# Designing an antibody against a Corynebacterium helix-turn-helix protein

The target is a helix-turn-helix domain-containing protein from Corynebacterium: MPESPRSPRALYPAWPHDEHVINPAHEVVQRFARAVERLALRTSTSDVARACNLPVATVSSVVRGAAWPSTLTLAKLEHGTGHHLWRVREKKHRIPPQ

The starting antibody Fv, with heavy (H:) and light (L:) chains each numbered sequentially and target residues left unprefixed, is: VH: EVQLVESGGGLVKPGGSLKLSCAASGFTFSDYLMSWVRQTPEKRLELVAHINASSSKKYYPDTVKGRFTISRDNAKNTLYLQMSSLKSEDTAMYYCTRNWKVSRYFAYWGQGTTLTVSS VL: DIVMTQSHKFMSTSVGDRVSITCKASQDVDEYLAWYQQRPGQSPKLLIYSASSRHTGVPDRFTGSGSGTDFTFTISSVQAEDLAVYYCQQYYADPDTFGGGTKLEIK

Co-folded model of the target and the binder:
């Protein structure tokens, strides 16, 4: 599928590990992507997909940032992983410019 | 409702072998990652092994790698730990644990079975 | 291996007090941290996952906070049944590792 110019990886070159995700909605999706990546590494993408009742391609797409996932996909990821992901990460401090 | 019942612990001499079992009920066993965690006499908790639902991935920390084998029989809803070349430092309470689906925190614990390794 | 350090092996408190137990990781574990309670003679019991999320049925006097390397577990109003050892555990990387435990004593 063609990549959307507004997709996570188009907006954030280091997705899902980009340090400049300041939009709170994007941070929520980033938390999901990082969690899926971590869990799949320790298990398998197939294990995560089964746990979440999602296609493997959908799970892979979340990590790669190929598209913004639907709210149903995010709900299935939180339920299936058993990890509380639907929240904005607690505050970051930015060092003032020199 | 989730129940995990360990068995097979006992007294073993150094160099010996023992197989632990864990009978699982109250959930679809074949859908879940399972682990063994032990608690030493000093009350320290240590991962012993984990296995994914299909048995396609297993993990052992270096302290037991090569001596212990985790396995499961999804038809019998049973988790196993085969231990060999046992050492005195393997003396512990062994807990069967169920992870929360794919997350590696230990949501449910059995009552434990004791292994004592002494000469 | 990621080393989890609970600097206080023992803490003494009274019913109704607020108590906080700390846990430090040797490297960044994000929010992949769990807290367990083990009462005398019992198996460990999950209280907190994802650093701050309570497991089902856990009273709201138990809270967790922190991310990265520094984590805190708080009991807002200690009850007599909270006499236990409390363990932190990271599940960020293999092998999963636990802190050494903090025993809460009730005066």
């Amino acid at each position: 599928m063609p990549e959307s110019p507004r997709s996570p990886r188009a907006l954030y070159p280091a997705w899902p590990h980009d340090e400049h995700v300041i939009n709170p909605a994007h941070e929520v999706v980033q938390r999901f992507a990082r969690a899926v990546e971590r869990l799949a590494l320790r298990t398998s993408t197939s294990d995560v997909a089964r746990a979440c009742n999602l296609p493997v391609a959908t799970v892979s797409s979340v990590v790669r940032g190929a598209a913004w996932p639907s709210t149903l996909t995010l709900a299935k990821l939180e339920h299936g992983t058993g990890h509380h992901l639907w929240r904005v990460r607690e505050k970051k401090h930015r060092i003032p410019p020199q | 409702e989730v129940q995990l019942v360990e068995s097979g612990g006992g007294l073993v001499k150094p160099g010996g072998s023992l197989k632990l079992s864990c009978a699982a009920s109250g959930f679809t066993f074949s859908d879940y990652l399972m682990s063994w965690v032990r608690q030493t006499p000093e009350k320290r908790l240590e991962l012993v092994a984990h296995i994914n639902a299909s048995s396609s991935k297993k993990y052992y920390p270096d302290t037991v790698k090569g001596r212990f084998t985790i396995s499961r029989d999804n038809a019998k809803n049973t988790l196993y730990l085969q231990m060999s070349s046992l050492k005195s430092e393997d003396t512990a309470m062994y807990y069967c644990t169920r992870n929360w689906k794919v997350s590696r925190y230990f949501a449910y614990w059995g009552q434990g079975t004791t292994l004592t390794v002494s000469s | 291996d990621i080393v989890m350090t609970q600097s206080h092996k023992f803490m003494s408190t009274s019913v109704g007090d607020r108590v906080s137990i700390t846990c430090k990781a040797s490297q960044d574990v994000d929010e992949y941290l769990a807290w367990y309670q083990q009462r005398p003679g019992q198996s460990p019991k999950l209280l907190i996952y994802s650093a701050s999320s309570r497991h089902t049925g856990v009273p709201d006097r138990f809270t967790g906070s922190g991310s990265g390397t520094d984590f805190t577990f708080t009991i807002s109003s200690v009850q007599a049944e909270d006499l236990a050892v409390y363990y932190c555990q990271q599940y960020y990387a293999d092998p999963d590792t636990f802190g050494g435990g903090t025993k809460l004593e009730i005066k």

Every structure and binding effect here comes from a computer prediction, not from a laboratory measurement.

1. Does the mutant with phenylalanine in place of L:Tyr49 gain or lose affinity? Neither; predicted affinity is about unchanged. Both rings rest against Gly82 in a target loop, so the hydroxyl at this framework position seems dispensable. The starting design remains the parent sequence, the best so far and the basis for the next swap.

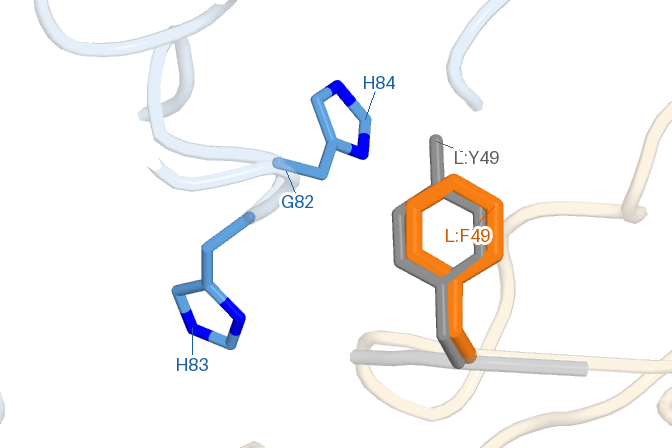
Phenylalanine in place of L:Tyr49 near Gly82, His83 and His84, with the old side chain gray, the new one orange and target residues blue. These views use one predicted model apiece and draw its polar contacts as dashes; some don't hold up in repeat predictions, and the text doesn't count them.

2. Does phenylalanine in place of H:Arg104 give the target a stronger partner? Yes, a stronger one, as modelled. The CDR-H3 arginine hydrogen-bonds to the backbone of Arg42 but brings its own positive charge close to that residue's. Phenylalanine lies against Arg42 and Thr43, and H:His50 gains a hydrogen bond to Arg42. Trading repulsion for packing probably explains the gain, and this mutant becomes the parent sequence.

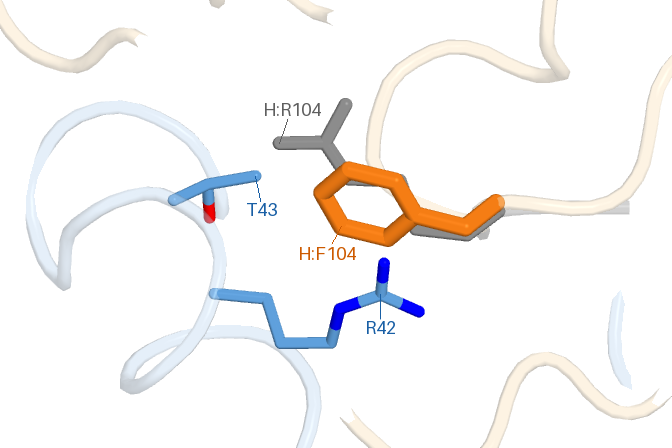
Phenylalanine in place of H:Arg104, beside Arg42 and Thr43.

3. Aspartate in place of L:Tyr32: good idea or bad? Neither, really, since computed binding holds steady. The CDR-L1 tyrosine packs against Arg38 and His83, whereas aspartate forms a salt bridge with the first and a hydrogen bond with the second. L:Asp30 also gains salt bridges, while L:Tyr92 loses its hydrogen bond to Arg38. The new polar contacts may only repay what is lost, and the tyrosine stays.

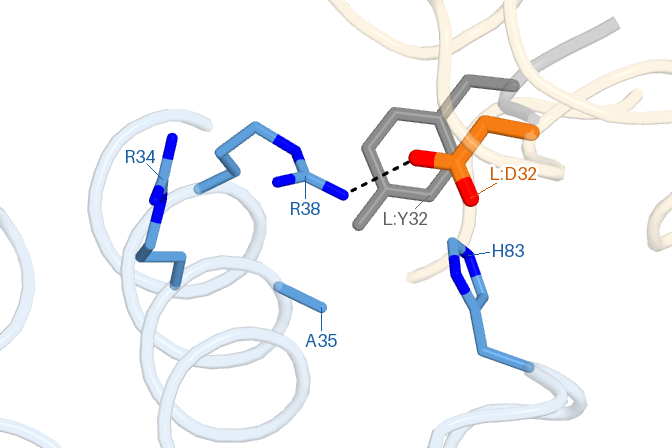
Aspartate in place of L:Tyr32, with Arg34, Ala35, Arg38 and His83.

4. Is affinity gained or lost with tyrosine in place of H:Lys57? It is predicted to be lost. The CDR-H2 lysine hydrogen-bonds to the backbone of Leu41 and Thr43 and touches Arg42 and Thr43. Tyrosine bonds to and packs against Arg42 alone. A flexible, positively charged side chain probably suits this stretch of helix backbone better than a stiff ring, and the parent sequence keeps it.

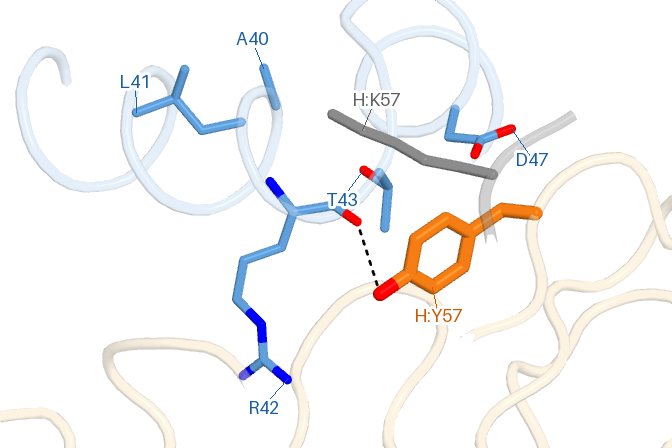
Tyrosine in place of H:Lys57, with Ala40, Leu41, Arg42, Thr43 and Asp47.

5. Would methionine in place of L:Ser52 make a stronger partner? No, an equivalent one in the prediction. The CDR-L2 serine only grazes Arg87, and the longer methionine settles against it. Contact with a flexible, charged loop residue may be worth little, and the swap is not kept.

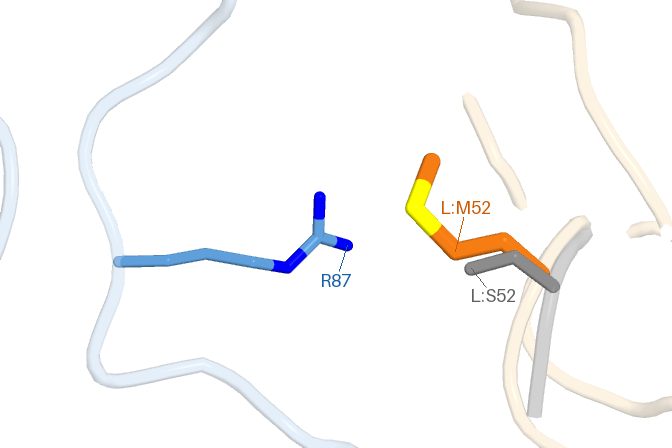
Methionine in place of L:Ser52, next to Arg87.

6. What about phenylalanine in place of H:Trp100 together with aspartate in place of L:Tyr32, good or bad? Neither; expected binding stays level. Phenylalanine preserves the packing on Thr81 and Gly82 but lacks the ring nitrogen to reproduce tryptophan's hydrogen bond to the Gly80 backbone. Aspartate again engages Arg38 and His83. Since that swap is neutral alone, the smaller ring appears tolerable too. Neither is carried forward.

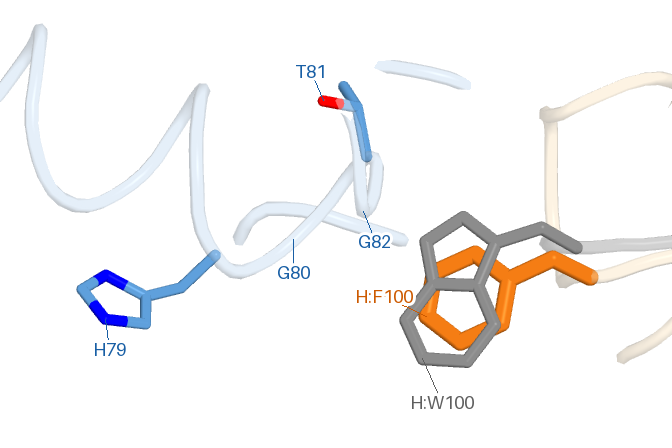
Phenylalanine in place of H:Trp100, with His79, Gly80, Thr81 and Gly82.

7. Does a mutant with leucine in place of L:Tyr92 and serine in place of L:Ala93 gain or lose affinity? Neither, according to the model. In CDR-L3, leucine still leans on Arg38 but gives up tyrosine's hydrogen bond to it, and serine brushes Arg42 as lightly as alanine does. That bond seems replaceable, perhaps helped by a new salt bridge from L:Asp30 to Arg31. The parent sequence stands.

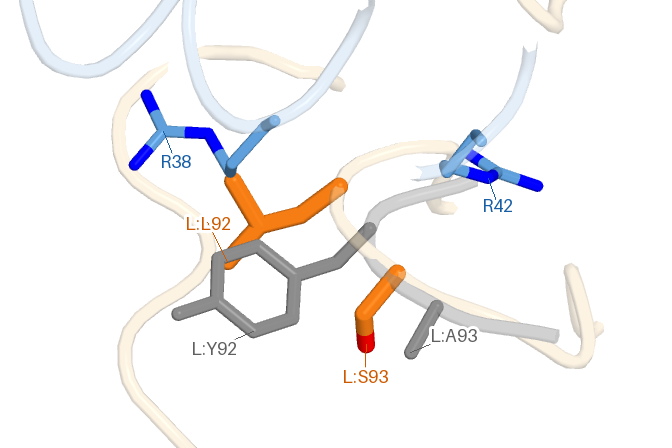
Leucine in place of L:Tyr92 and serine in place of L:Ala93, with Arg38 and Arg42.

8. Do lysine in place of H:Ser103 and serine in place of L:Glu31 give the target a stronger partner? No, a weaker one is predicted. H:Ser103 hydrogen-bonds to the Thr81 backbone, where lysine merely packs. L:Glu31 forms salt bridges with Arg31 and Arg87, while its replacement reaches just Arg87, with a hydrogen bond and some packing. Either loss could matter, and this mutant cannot separate them. Both swaps are dropped.

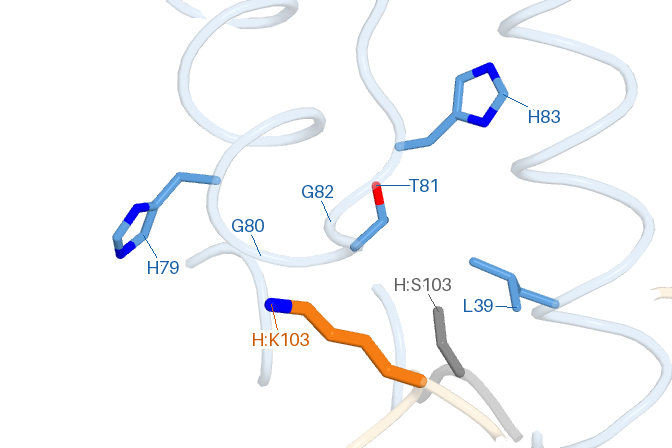
Lysine in place of H:Ser103, with Leu39 and the stretch from His79 to His83.

9. Is tyrosine in place of L:Asp96 a good idea or a bad one? A bad one; modelled binding drops sharply. The CDR-L3 aspartate makes a salt bridge with Arg42, which tyrosine hardly reaches, and the hydrogen bond from H:His50 to Arg42 disappears too. The acid probably holds this arginine in position between the antibody chains, a job a bulky, neutral ring cannot do. The aspartate stays.

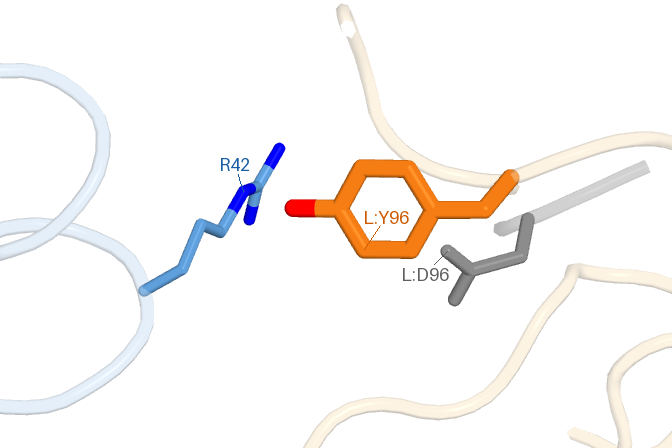
Tyrosine in place of L:Asp96, near Arg42.

10. Does affinity rise or fall with threonine in place of L:Ser50 and isoleucine in place of L:Tyr91? It falls in the prediction. Serine and threonine both just skim the loop around His83. Isoleucine keeps the hydrogen bond from its own backbone to Arg42 but loses tyrosine's packing on His83. The missing ring is a plausible cause, though neither swap is tested alone. The parent sequence is unchanged.

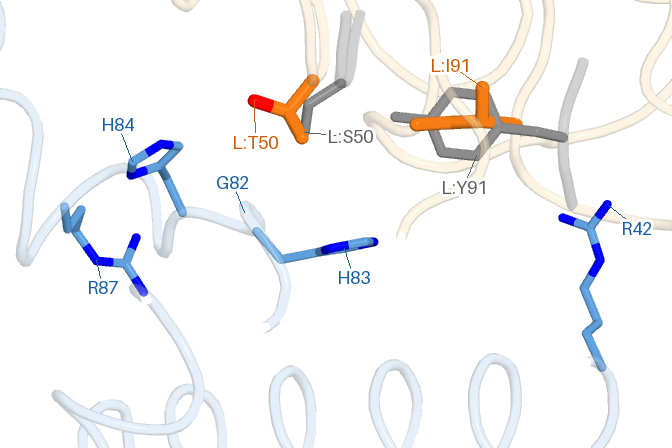
Isoleucine in place of L:Tyr91 and threonine in place of L:Ser50, with Arg42, Gly82, His83, His84 and Arg87.

11. Would leucine in place of H:Lys101 plus phenylalanine in place of L:Tyr32 make a stronger partner? Yes, the computed partner is stronger. Lysine touches Ala51, while leucine sits against Gly80. Phenylalanine keeps tyrosine's contact with Arg38 but trades His83 for Ala35 and Leu39, and H:Val102 picks up Thr81. Both swaps remove polar groups, which may suit these nonpolar patches, although the credit cannot be divided from this mutant. It becomes the parent sequence.

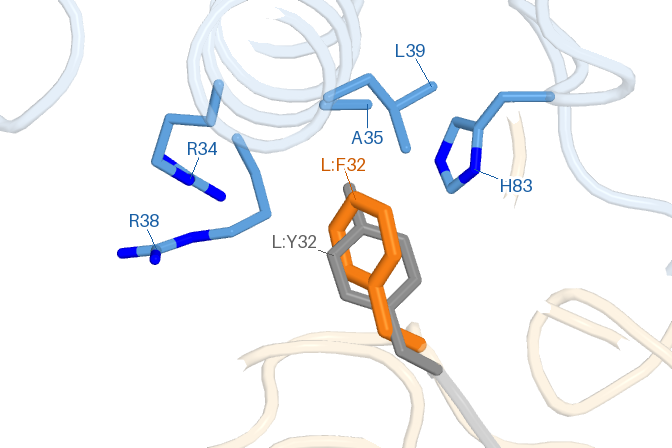
Phenylalanine in place of L:Tyr32, with Arg34, Ala35, Arg38, Leu39 and His83.

12. Lysine in place of L:Ser52 with aspartate in place of L:Ala93: good or bad for binding? Neither; the prediction holds steady. In this parent sequence the serine hydrogen-bonds to Arg87, and lysine replaces that bond with a nearby like charge. Alanine scarcely meets Arg42, while aspartate forms a salt bridge with Arg38. The effects may cancel, or both may be small. Neither swap is kept.

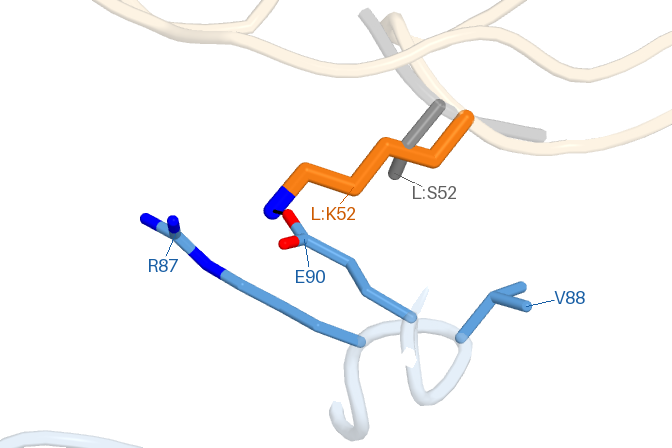
Lysine in place of L:Ser52, with Arg87, Val88 and Glu90.

13. Does the mutant with aspartate in place of L:Tyr49 and glycine in place of L:Asp96 gain or lose affinity? It loses a great deal of predicted affinity. The new aspartate exchanges packing on Gly82 for a hydrogen bond to His84. Glycine has no lasting target contact, so the Arg42 salt bridge goes. H:His50 also lets go of Arg42, and L:Phe32 of Arg38 and Leu39. The echo of mutant 9 points to losing L:Asp96, though the other swap may contribute. Both are discarded.

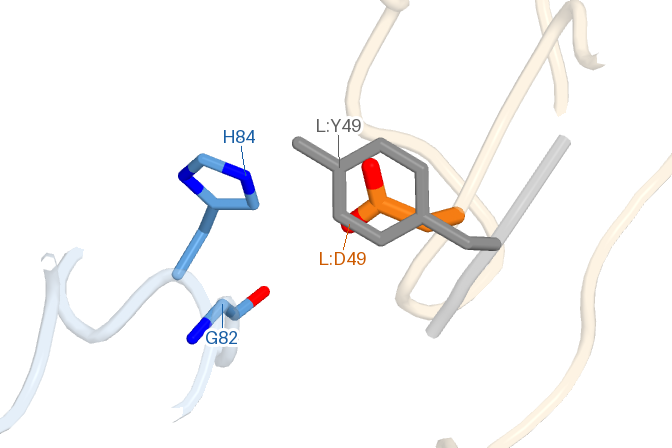
Aspartate in place of L:Tyr49, with Gly82 and His84.

14. Do isoleucine in place of H:Tyr105 and arginine in place of L:Ser50 offer the target a stronger partner? No, a far weaker one, as modelled. The tyrosine only brushes Gly82, and isoleucine makes no stable contact. Arginine replaces serine's hydrogen bond to His83 with packing on His83 and His84, and puts positive charge near Arg87. Repulsion is a likely factor, but the tyrosine might also support the shape of CDR-H3. The parent sequence keeps both original residues.

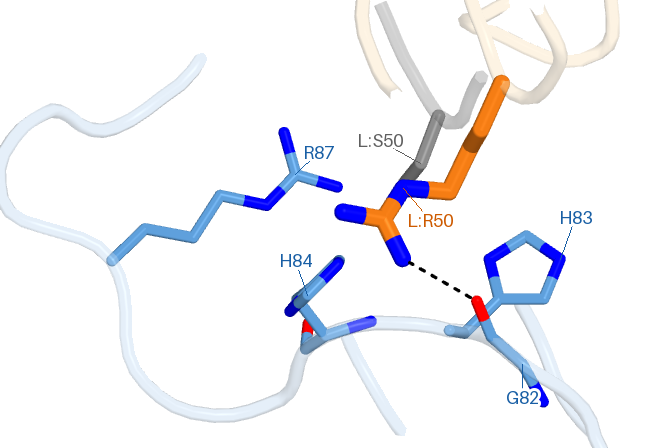
Arginine in place of L:Ser50, with Gly82, His83, His84 and Arg87.

15. Is going back to tyrosine in place of L:Phe32 good or bad? Bad; expected binding drops. Both rings touch Ala35 and Arg38, but tyrosine meets His83 instead of Leu39, and H:Val102 loses Thr81. With H:Leu101 still present, this isolates a benefit from phenylalanine, probably because a ring without a hydroxyl fits better against nonpolar Leu39. Phenylalanine stays.

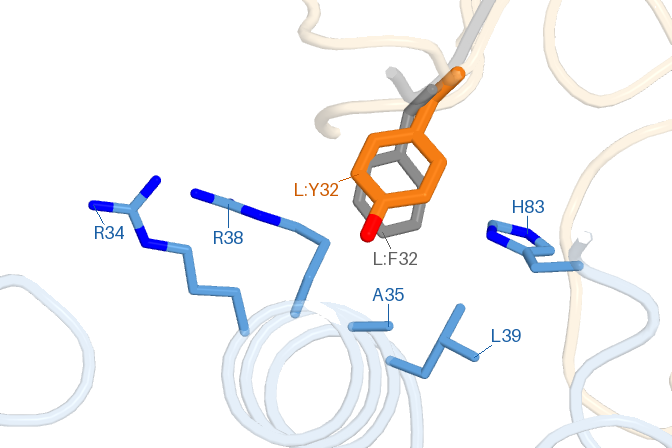
Tyrosine in place of L:Phe32, with Arg34, Ala35, Arg38, Leu39 and His83.

16. Is affinity gained or lost with serine in place of L:Glu31? Neither; computed affinity is about the same. Glutamate packs and forms salt bridges with Arg31 and Arg87, whereas serine just grazes His83 and Arg87. The contacts do not explain why this costs so little. The result hints that H:Lys103 is the problem in mutant 8, although the parent sequences differ. The glutamate is retained.

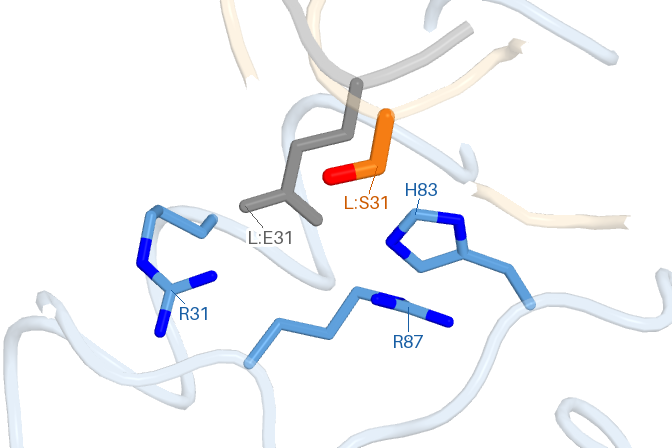
Serine in place of L:Glu31, with Arg31, His83 and Arg87.

The best design overall is mutant 11, carrying H:Leu101, H:Phe104 and L:Phe32. It is predicted to bind far better than the start, with moderate confidence in the modelled interface.

Its sequence is: VH: EVQLVESGGGLVKPGGSLKLSCAASGFTFSDYLMSWVRQTPEKRLELVAHINASSSKKYYPDTVKGRFTISRDNAKNTLYLQMSSLKSEDTAMYYCTRNWLVSFYFAYWGQGTTLTVSS VL: DIVMTQSHKFMSTSVGDRVSITCKASQDVDEFLAWYQQRPGQSPKLLIYSASSRHTGVPDRFTGSGSGTDFTFTISSVQAEDLAVYYCQQYYADPDTFGGGTKLEIK

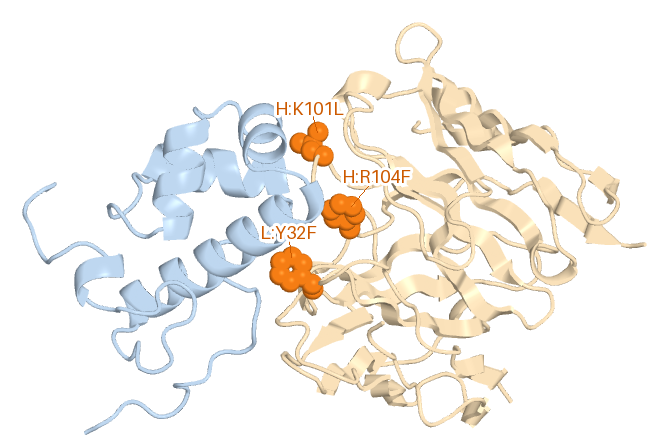
The whole final complex, with the target pale blue, the antibody pale orange and the side chains that differ from the start as orange spheres.

The predictions favor a binder built around Arg42. They call for an acid at L:96, accompanied by L:Asp94 and H:His50, and an uncharged ring at H:104 against Arg42 and Thr43. At L:32 they prefer phenylalanine, which reaches Ala35, Arg38 and Leu39, and at H:57 lysine, which bonds to the helix backbone. Nonpolar H:Leu101 and H:Val102 cover Gly80, Thr81, Val48 and Ala51, though the leucine's own contribution is untested. Serine at H:103 and L:50 and tyrosine at L:91 and H:105 look worth keeping, on evidence from paired swaps only.

The main things the predictions warn against are removing the acid at L:96 and placing positive charge beside Arg42. Arginine at L:50, near Arg87, is also suspect, although lysine at L:52 is tolerated in one pairing. Salt bridges are not all equal: those added at L:32 and L:93 bring no net predicted gain, and those at L:31 can be spared.